Nanobody substitutions against a C2 domain-containing protein

A lysine on a strand of the target, a eukaryotic C2 domain-containing protein, meets all three binding loops (CDR1, CDR2 and CDR3) of the starting nanobody. Neighbouring strands, a short helix and loops make up the rest of the site.

Target sequence: MTRGKLEVHIVEGKDIKDTDVIGKGDPYVELWLDNDSSKHKTDTRSGTATPVWDKFFHYFVNDNKVLNLRVLDEDVGADEEIGVAKISLDQVYKNEYIDQWVSLPDAKVSGTCNGQVRVILEFWPTS

Starting nanobody: EVQLVESGGGLVQPGGSLRLSCAASGFNFEYYFMSWVRQAPGKGLEWIGTIDTDGLAYYNPSLKSLVTISRDNSKNTLYLQMNSLRAEDTATYYCAAAFVFIYRGYLGNFPYWGQGTTVTVSS

That lysine is the target's Lys86, with residues numbered sequentially along each chain and not by an antibody scheme. Nothing here has been assayed: all structures and effects on binding are computed predictions. Each mutant is made from, and compared with, the incumbent, meaning the best design so far.

1. F101P and Y103F change CDR3, where Phe101 packs against target Lys86 and pairs with its backbone, and Tyr103 rests on target Pro105. The double variant is predicted to bind worse and is dropped. It has no reliable modelled placement, so contacts cannot explain the loss, and neither substitution can be blamed alone.

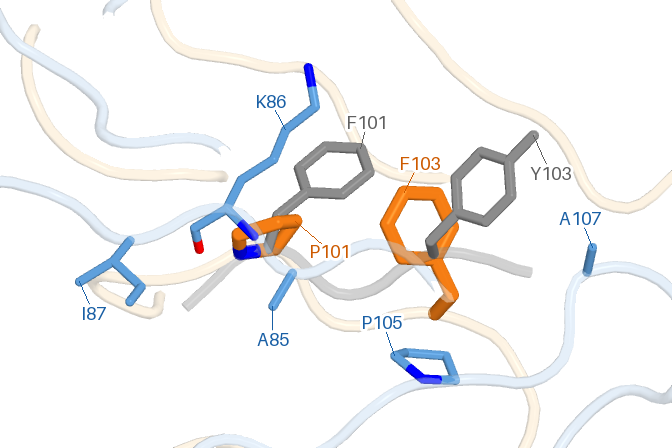
F101P and Y103F are overlaid on the earlier pose, with old side chains in gray, new ones in orange, and target residues including Lys86 and Pro105 in blue. These views use one predicted model apiece and draw its polar contacts as dashes; the text counts only contacts that most of the models share.

2. Y106N replaces a CDR3 tyrosine that lies against target Ser103, Gly111 and Cys113. Owing to Y106N, the complex is expected to weaken, and the starting design stays. No dependable pose emerges; the small, polar asparagine probably cannot cover the surface that the ring does.

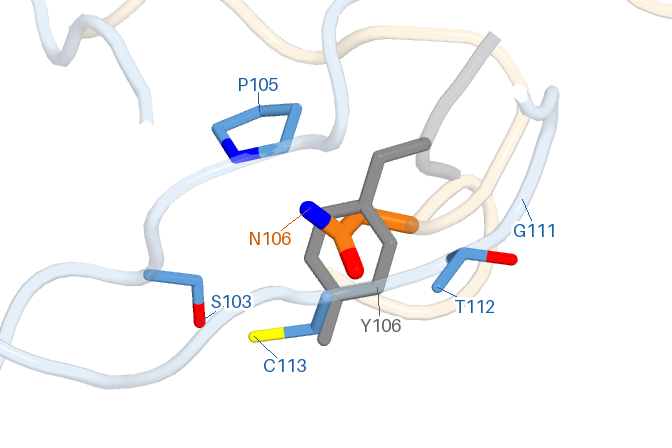
Y106N is overlaid on the earlier pose beside target Ser103, Gly111 and Cys113.

3. V100I and Y103F alter CDR3 at Val100, which grazes target Lys86, Ile87 and Val102, and at Tyr103, which sits on target Pro105. What happens to predicted binding is that it goes down, so the pair is discarded. The mutant's position on the target is uncertain, which leaves the cost of these conservative changes unexplained.

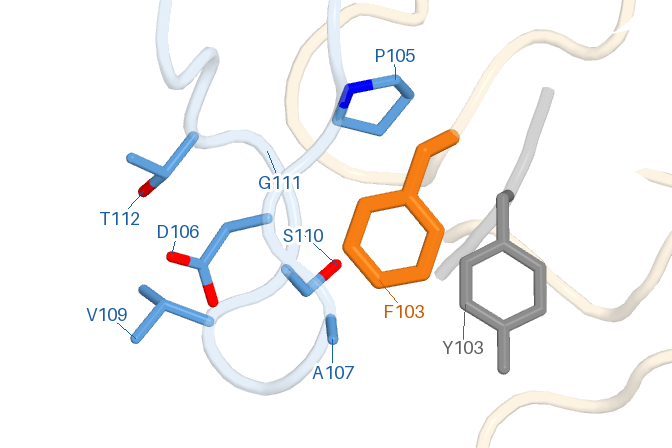
Y103F is overlaid on the earlier pose near target Pro105, Ala107 and Ser110.

4. F101W enlarges the CDR3 ring that lies on target Lys86. The binder with F101W is a weaker predicted hit than the incumbent and is set aside. It cannot be placed with confidence, possibly because the indole is too bulky to fit beside the target strand.

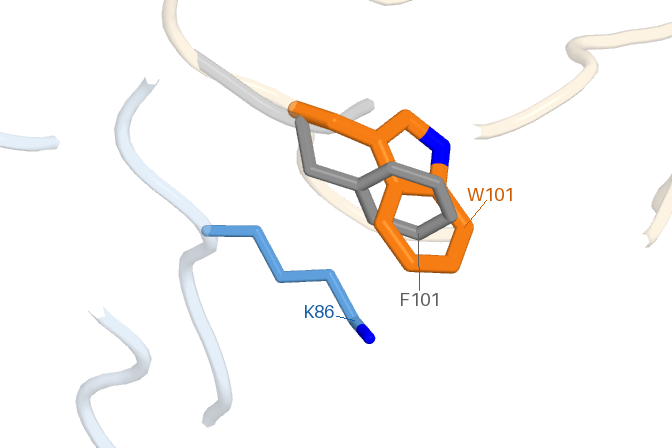
F101W is shown with target Lys86.

5. V100I and P111I change CDR3 residues that contribute little contact: Val100 only brushes the target, and Pro111 has no lasting partner. This variant is predicted to bind better and becomes the incumbent. Ile100 now packs against target Val102, and Ile111 just reaches target Gln91. Binder Phe99 also gains target Gln100, while binder Tyr106 loses target Cys113. The extra carbon at position 100 plausibly improves the hydrophobic fit, although the substitutions share the credit.

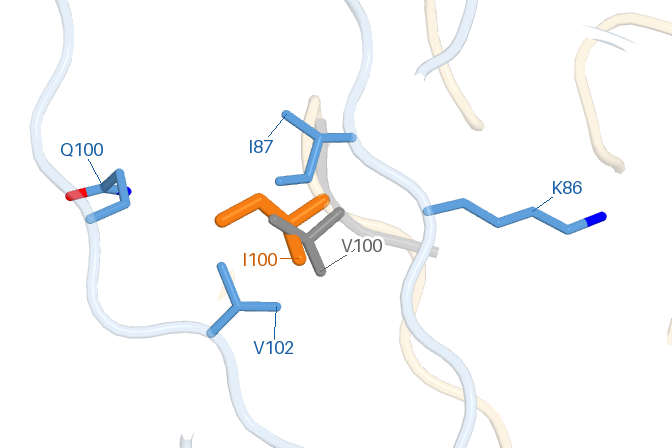
V100I is shown among target Lys86, Ile87, Gln100 and Val102.

6. A98S and F99N sit early in CDR3. Ala98 makes no persistent contact, whereas Phe99 pairs with the backbone of target Ser88 and leans on target Gln91 and Gln100. Owing to these substitutions, the modelled complex weakens, and neither is kept. Ser98 still has no steady partner, and Asn99 retains the backbone bond and target Gln91 but loses target Gln100. Binder Ile100 picks up target Ile87, and binder Phe33 leaves target Ser88. Asparagine may offer too little nonpolar surface here, but Ser98 could also disturb the loop.

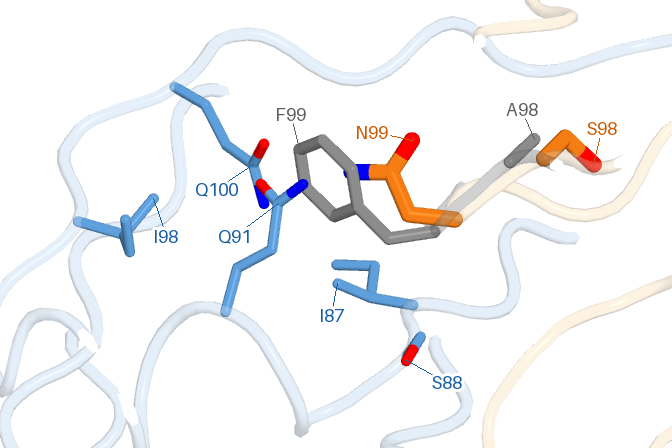
A98S and F99N are shown near target Ser88, Gln91 and Gln100.

7. F33Y adds a hydroxyl to the CDR1 ring that nestles against target Val66, Lys86, Ile87 and Ser88. With F33Y, predicted binding goes down sharply, so Phe33 stays. No trustworthy pose is found. A likely reason is that the hydroxyl crowds the interface or is buried without a hydrogen-bond partner.

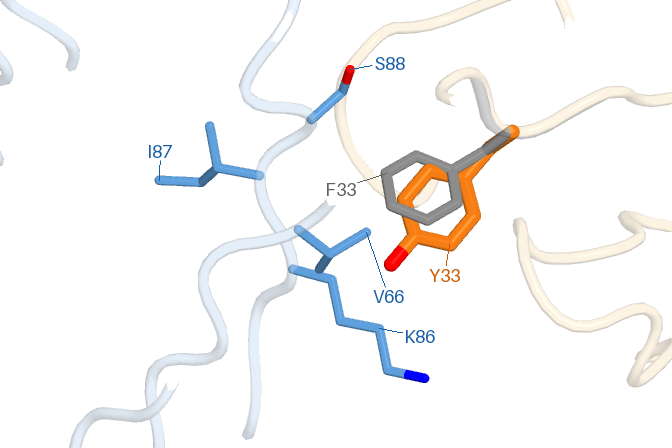
F33Y is overlaid on the earlier pose against target Val66, Lys86, Ile87 and Ser88.

8. E30S, T53L, F99T and F101P span all three loops. Glu30 touches target Lys65, and Thr53 touches target Val66. Phe99 pairs with target Ser88 and covers target Gln91 and Gln100, while Phe101 holds target Lys86. The binder with these substitutions is a stronger predicted hit than the incumbent and replaces it. The pose shifts: Ser30 makes a backbone hydrogen bond to target Lys65, and Leu53 packs against that same lysine. Thr99 keeps the backbone pairing and rests on target Ser88 and Gln91. Pro101, which has no backbone NH to donate, gives up target Lys86 for Ala85 and Pro105. Elsewhere, binder Asp54 gains a salt bridge to target Lys86, and binder Tyr32 and Tyr58 gain packing with target Gln91 and Gly111, respectively. Binder Tyr31 loses target Tyr93, and binder Phe33 loses target Val66 and Ser88. Smaller CDR3 side chains may let the nanobody settle differently, but no single substitution can be credited.

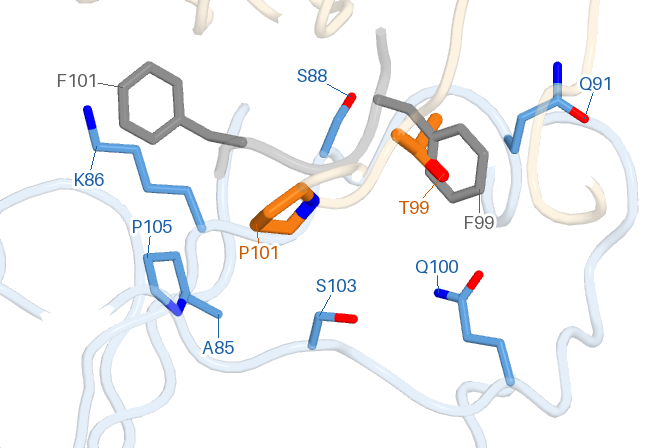
F99T and F101P are shown with target Ala85, Lys86, Ser88, Gln91 and Pro105.

9. Y103F removes the hydroxyl from a CDR3 ring that now lies across target Ser103, Pro105, Gly111, Thr112 and Cys113. The Y103F variant is predicted to bind better and is carried forward. Phe103 touches the same residues, so contacts alone do not explain the gain. The patch may prefer a ring with no hydroxyl to strip of water. The same substitution appears in losing mutants 1 and 3, which suggests that its value depends on the pose and the neighbouring residues.

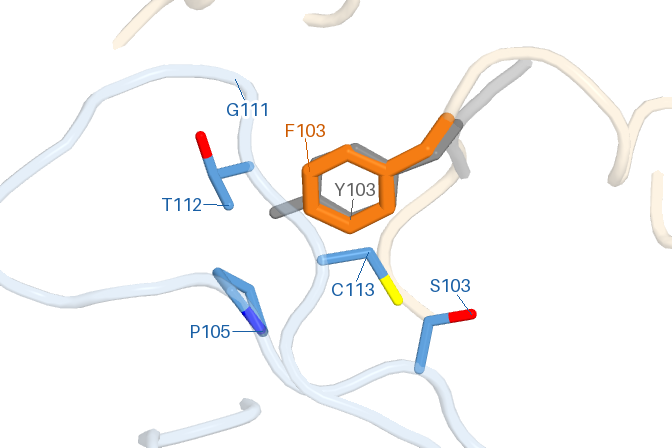
Y103F is shown against target Ser103, Pro105, Gly111, Thr112 and Cys113.

10. F103Y and Y106R restore the hydroxyl over the target's Pro105 patch and replace Tyr106, which now rests on target Gln116. Owing to the pair, the complex is predicted to weaken, and the incumbent stands. Both new residues keep their predecessors' partners. Placing a hydroxyl and a charge against the target may carry a desolvation cost, though the arginine's share is unknown.

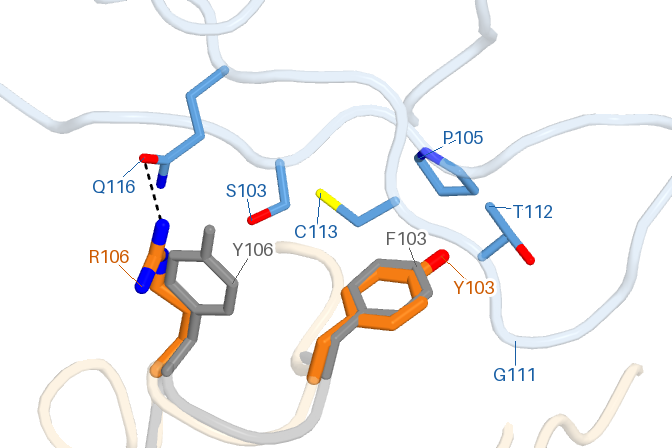
F103Y and Y106R are shown near target Pro105, Cys113 and Gln116.

11. F33D, D54Q, P101Y and F103V alter the middle of the interface. Phe33 packs against target Lys86 and Asp54 forms a salt bridge with it, while Pro101 and Phe103 cover target Ala85 and the Pro105 patch. What happens to computed binding is that it falls steeply, and the set is rejected. No pose is convincing. Lost ring packing, a lost charge pair and added bulk at position 101 could each contribute.

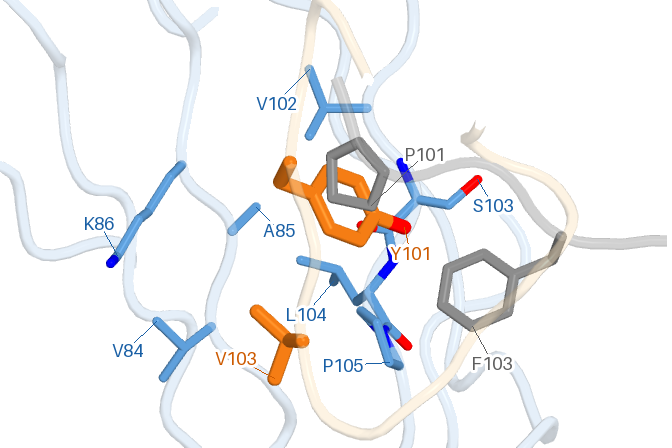
P101Y and F103V are shown near target Ala85, Lys86, Ser103 and Pro105.

12. Y58F takes the hydroxyl off a CDR2 tyrosine that touches target Gly111. The binder with Y58F is a weaker predicted hit than the incumbent, so Tyr58 remains. Phe58 lies on target Ser110 instead, and binder Tyr106 gains target Cys113. The hydroxyl may help position the ring along this polar loop, although no hydrogen bond from it to the target is seen.

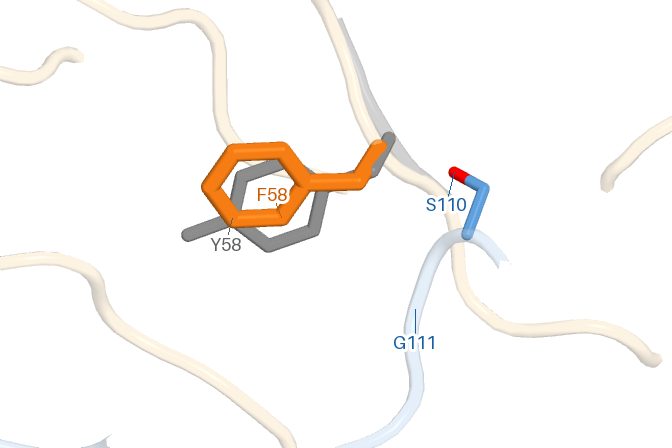
Y58F is shown beside target Ser110 and Gly111.

13. N28P and Y32L replace CDR1 residues that both pack against and hydrogen-bond to target Asp90, with Tyr32 also bonding to target Gln91. This variant is predicted to bind far worse and is dropped. Its placement is unresolved. Neither new side chain can donate a hydrogen bond, which probably leaves the target's helix without its polar partners.

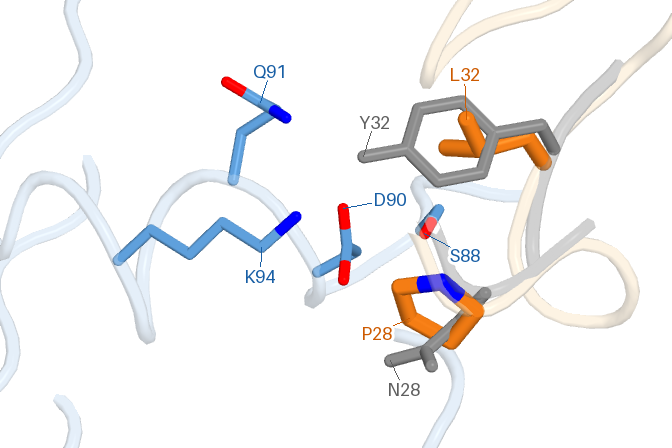
N28P and Y32L are shown near target Ser88, Asp90, Gln91 and Lys94.

14. Y31D, I100P, Y106G and I111F affect CDR1 and CDR3. Tyr31 contacts target Lys65, Ser88 and Asp90, and Ile100 lies among target Ile87, Gln100 and Val102. Tyr106 and Ile111 touch target Gln116 and Gln91, respectively. Owing to these substitutions, the modelled complex weakens greatly, and none is retained. With no credible pose, the cause is open: Asp31 may repel target Asp90, and proline and glycine may reshape CDR3 while removing packing.

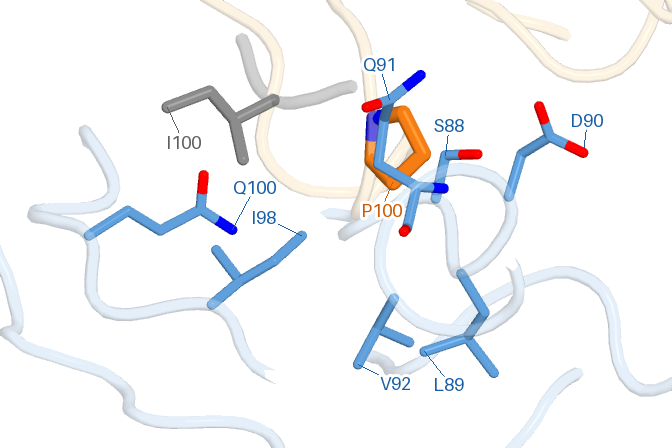
I100P is overlaid on the earlier pose near target Ser88, Gln91 and Gln100.

15. S30D and F103Y change Ser30, which has a backbone hydrogen bond to target Lys65, and Phe103, which covers the target's Pro105 patch. With this pair, expected binding goes down, and the incumbent is unchanged. Asp30 and Tyr103 preserve those contacts. The result fits the preference for phenylalanine in mutant 9, and says little about Asp30 itself.

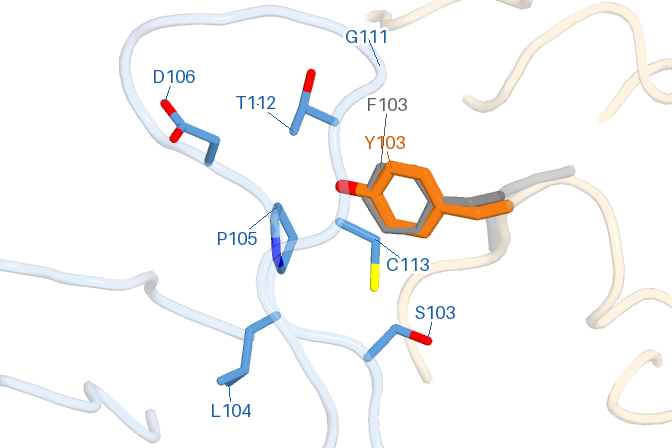
F103Y is shown against target Ser103, Pro105, Gly111 and Cys113.

16. N28S, Y31A, Y32D and Y58D replace the CDR1 side chains around target Asp90 and the CDR2 ring on target Gly111. The binder with this set is a far weaker predicted hit than the incumbent and is discarded. It finds no well-defined position. Removing aromatic surface and bringing a carboxylate near target Asp90 are both plausible causes.

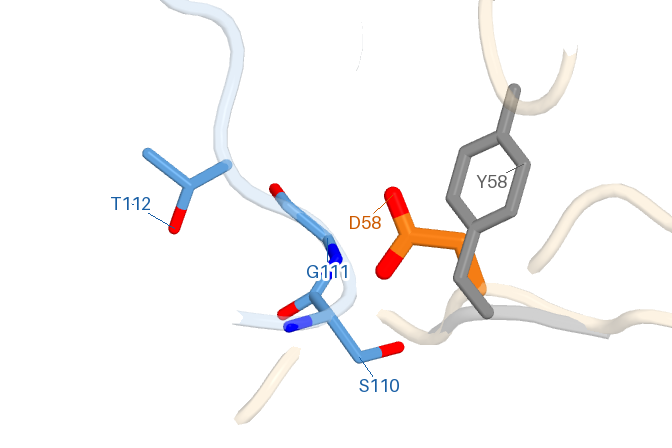
Y58D is overlaid on the earlier pose beside target Ser110, Gly111 and Thr112.

17. D52N and A57S change CDR2, where Asp52 forms a salt bridge with target Lys86 and Ala57 skims target Ser110. The variant is predicted to bind worse and is not kept. Ser57 makes the same light contact, but Asn52 has no stable partner. Binder Asp54 also loses its salt bridge, and binder Leu53 leaves target Lys65. Removing the charge probably loosens CDR2 as a whole, though an effect of A57S cannot be excluded.

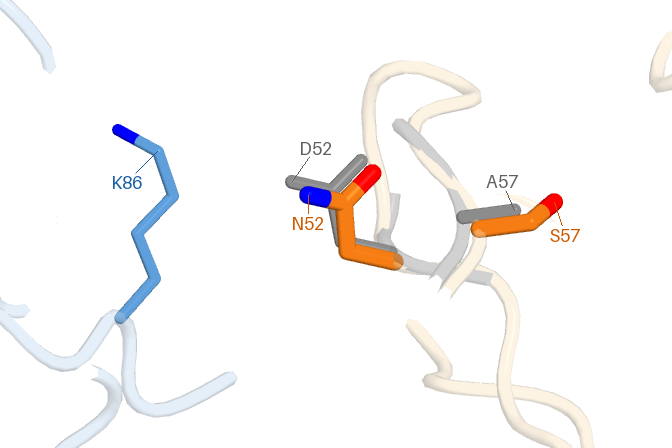
D52N and A57S are shown with target Lys86.

The best design overall is mutant 9, which carries E30S, T53L, F99T, V100I, F101P, Y103F and P111I. It is predicted to bind far better than the starting nanobody, and its interface is modelled with confidence.

Final nanobody: EVQLVESGGGLVQPGGSLRLSCAASGFNFSYYFMSWVRQAPGKGLEWIGTIDLDGLAYYNPSLKSLVTISRDNSKNTLYLQMNSLRAEDTATYYCAAATIPIFRGYLGNFIYWGQGTTVTVSS

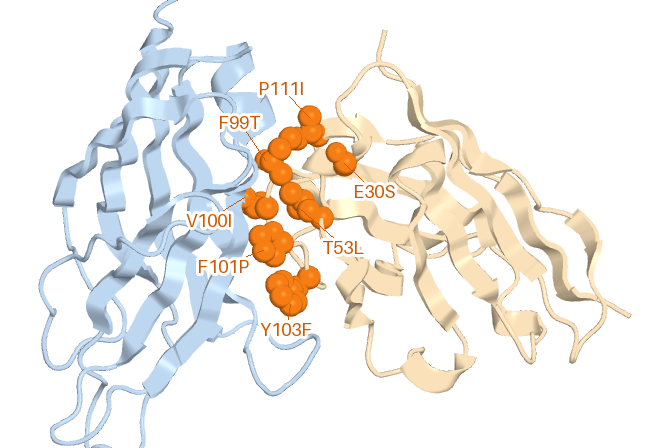
The whole final complex is shown with the target in pale blue, the binder in pale orange, and side chains that differ from the start as orange spheres.

The predictions favor a binder that surrounds target Lys86 with aspartates at positions 52 and 54 and a phenylalanine at 33. At the target's Asp90 and Gln91 they favor the hydrogen-bond donors Asn28 and Tyr32, with binder Tyr31 packed alongside. In CDR3 they favor backbone pairing from position 99 to target Ser88, an aliphatic residue at 100 against target Val102, phenylalanine at 103 over target Pro105, and tyrosine at 106. The binder's compact Thr99 and Pro101 are supported only as a set with Ser30 and Leu53, and its Ile100 only together with Ile111.

The single substitutions argue against a ring hydroxyl at binder position 33 or, in the final pose, at 103, and against removing the one at 58. They also disfavor tryptophan at 101 and asparagine at 106. Less directly, the combined mutants warn against neutralizing the CDR2 aspartates or replacing the CDR1 aromatics with small or acidic residues.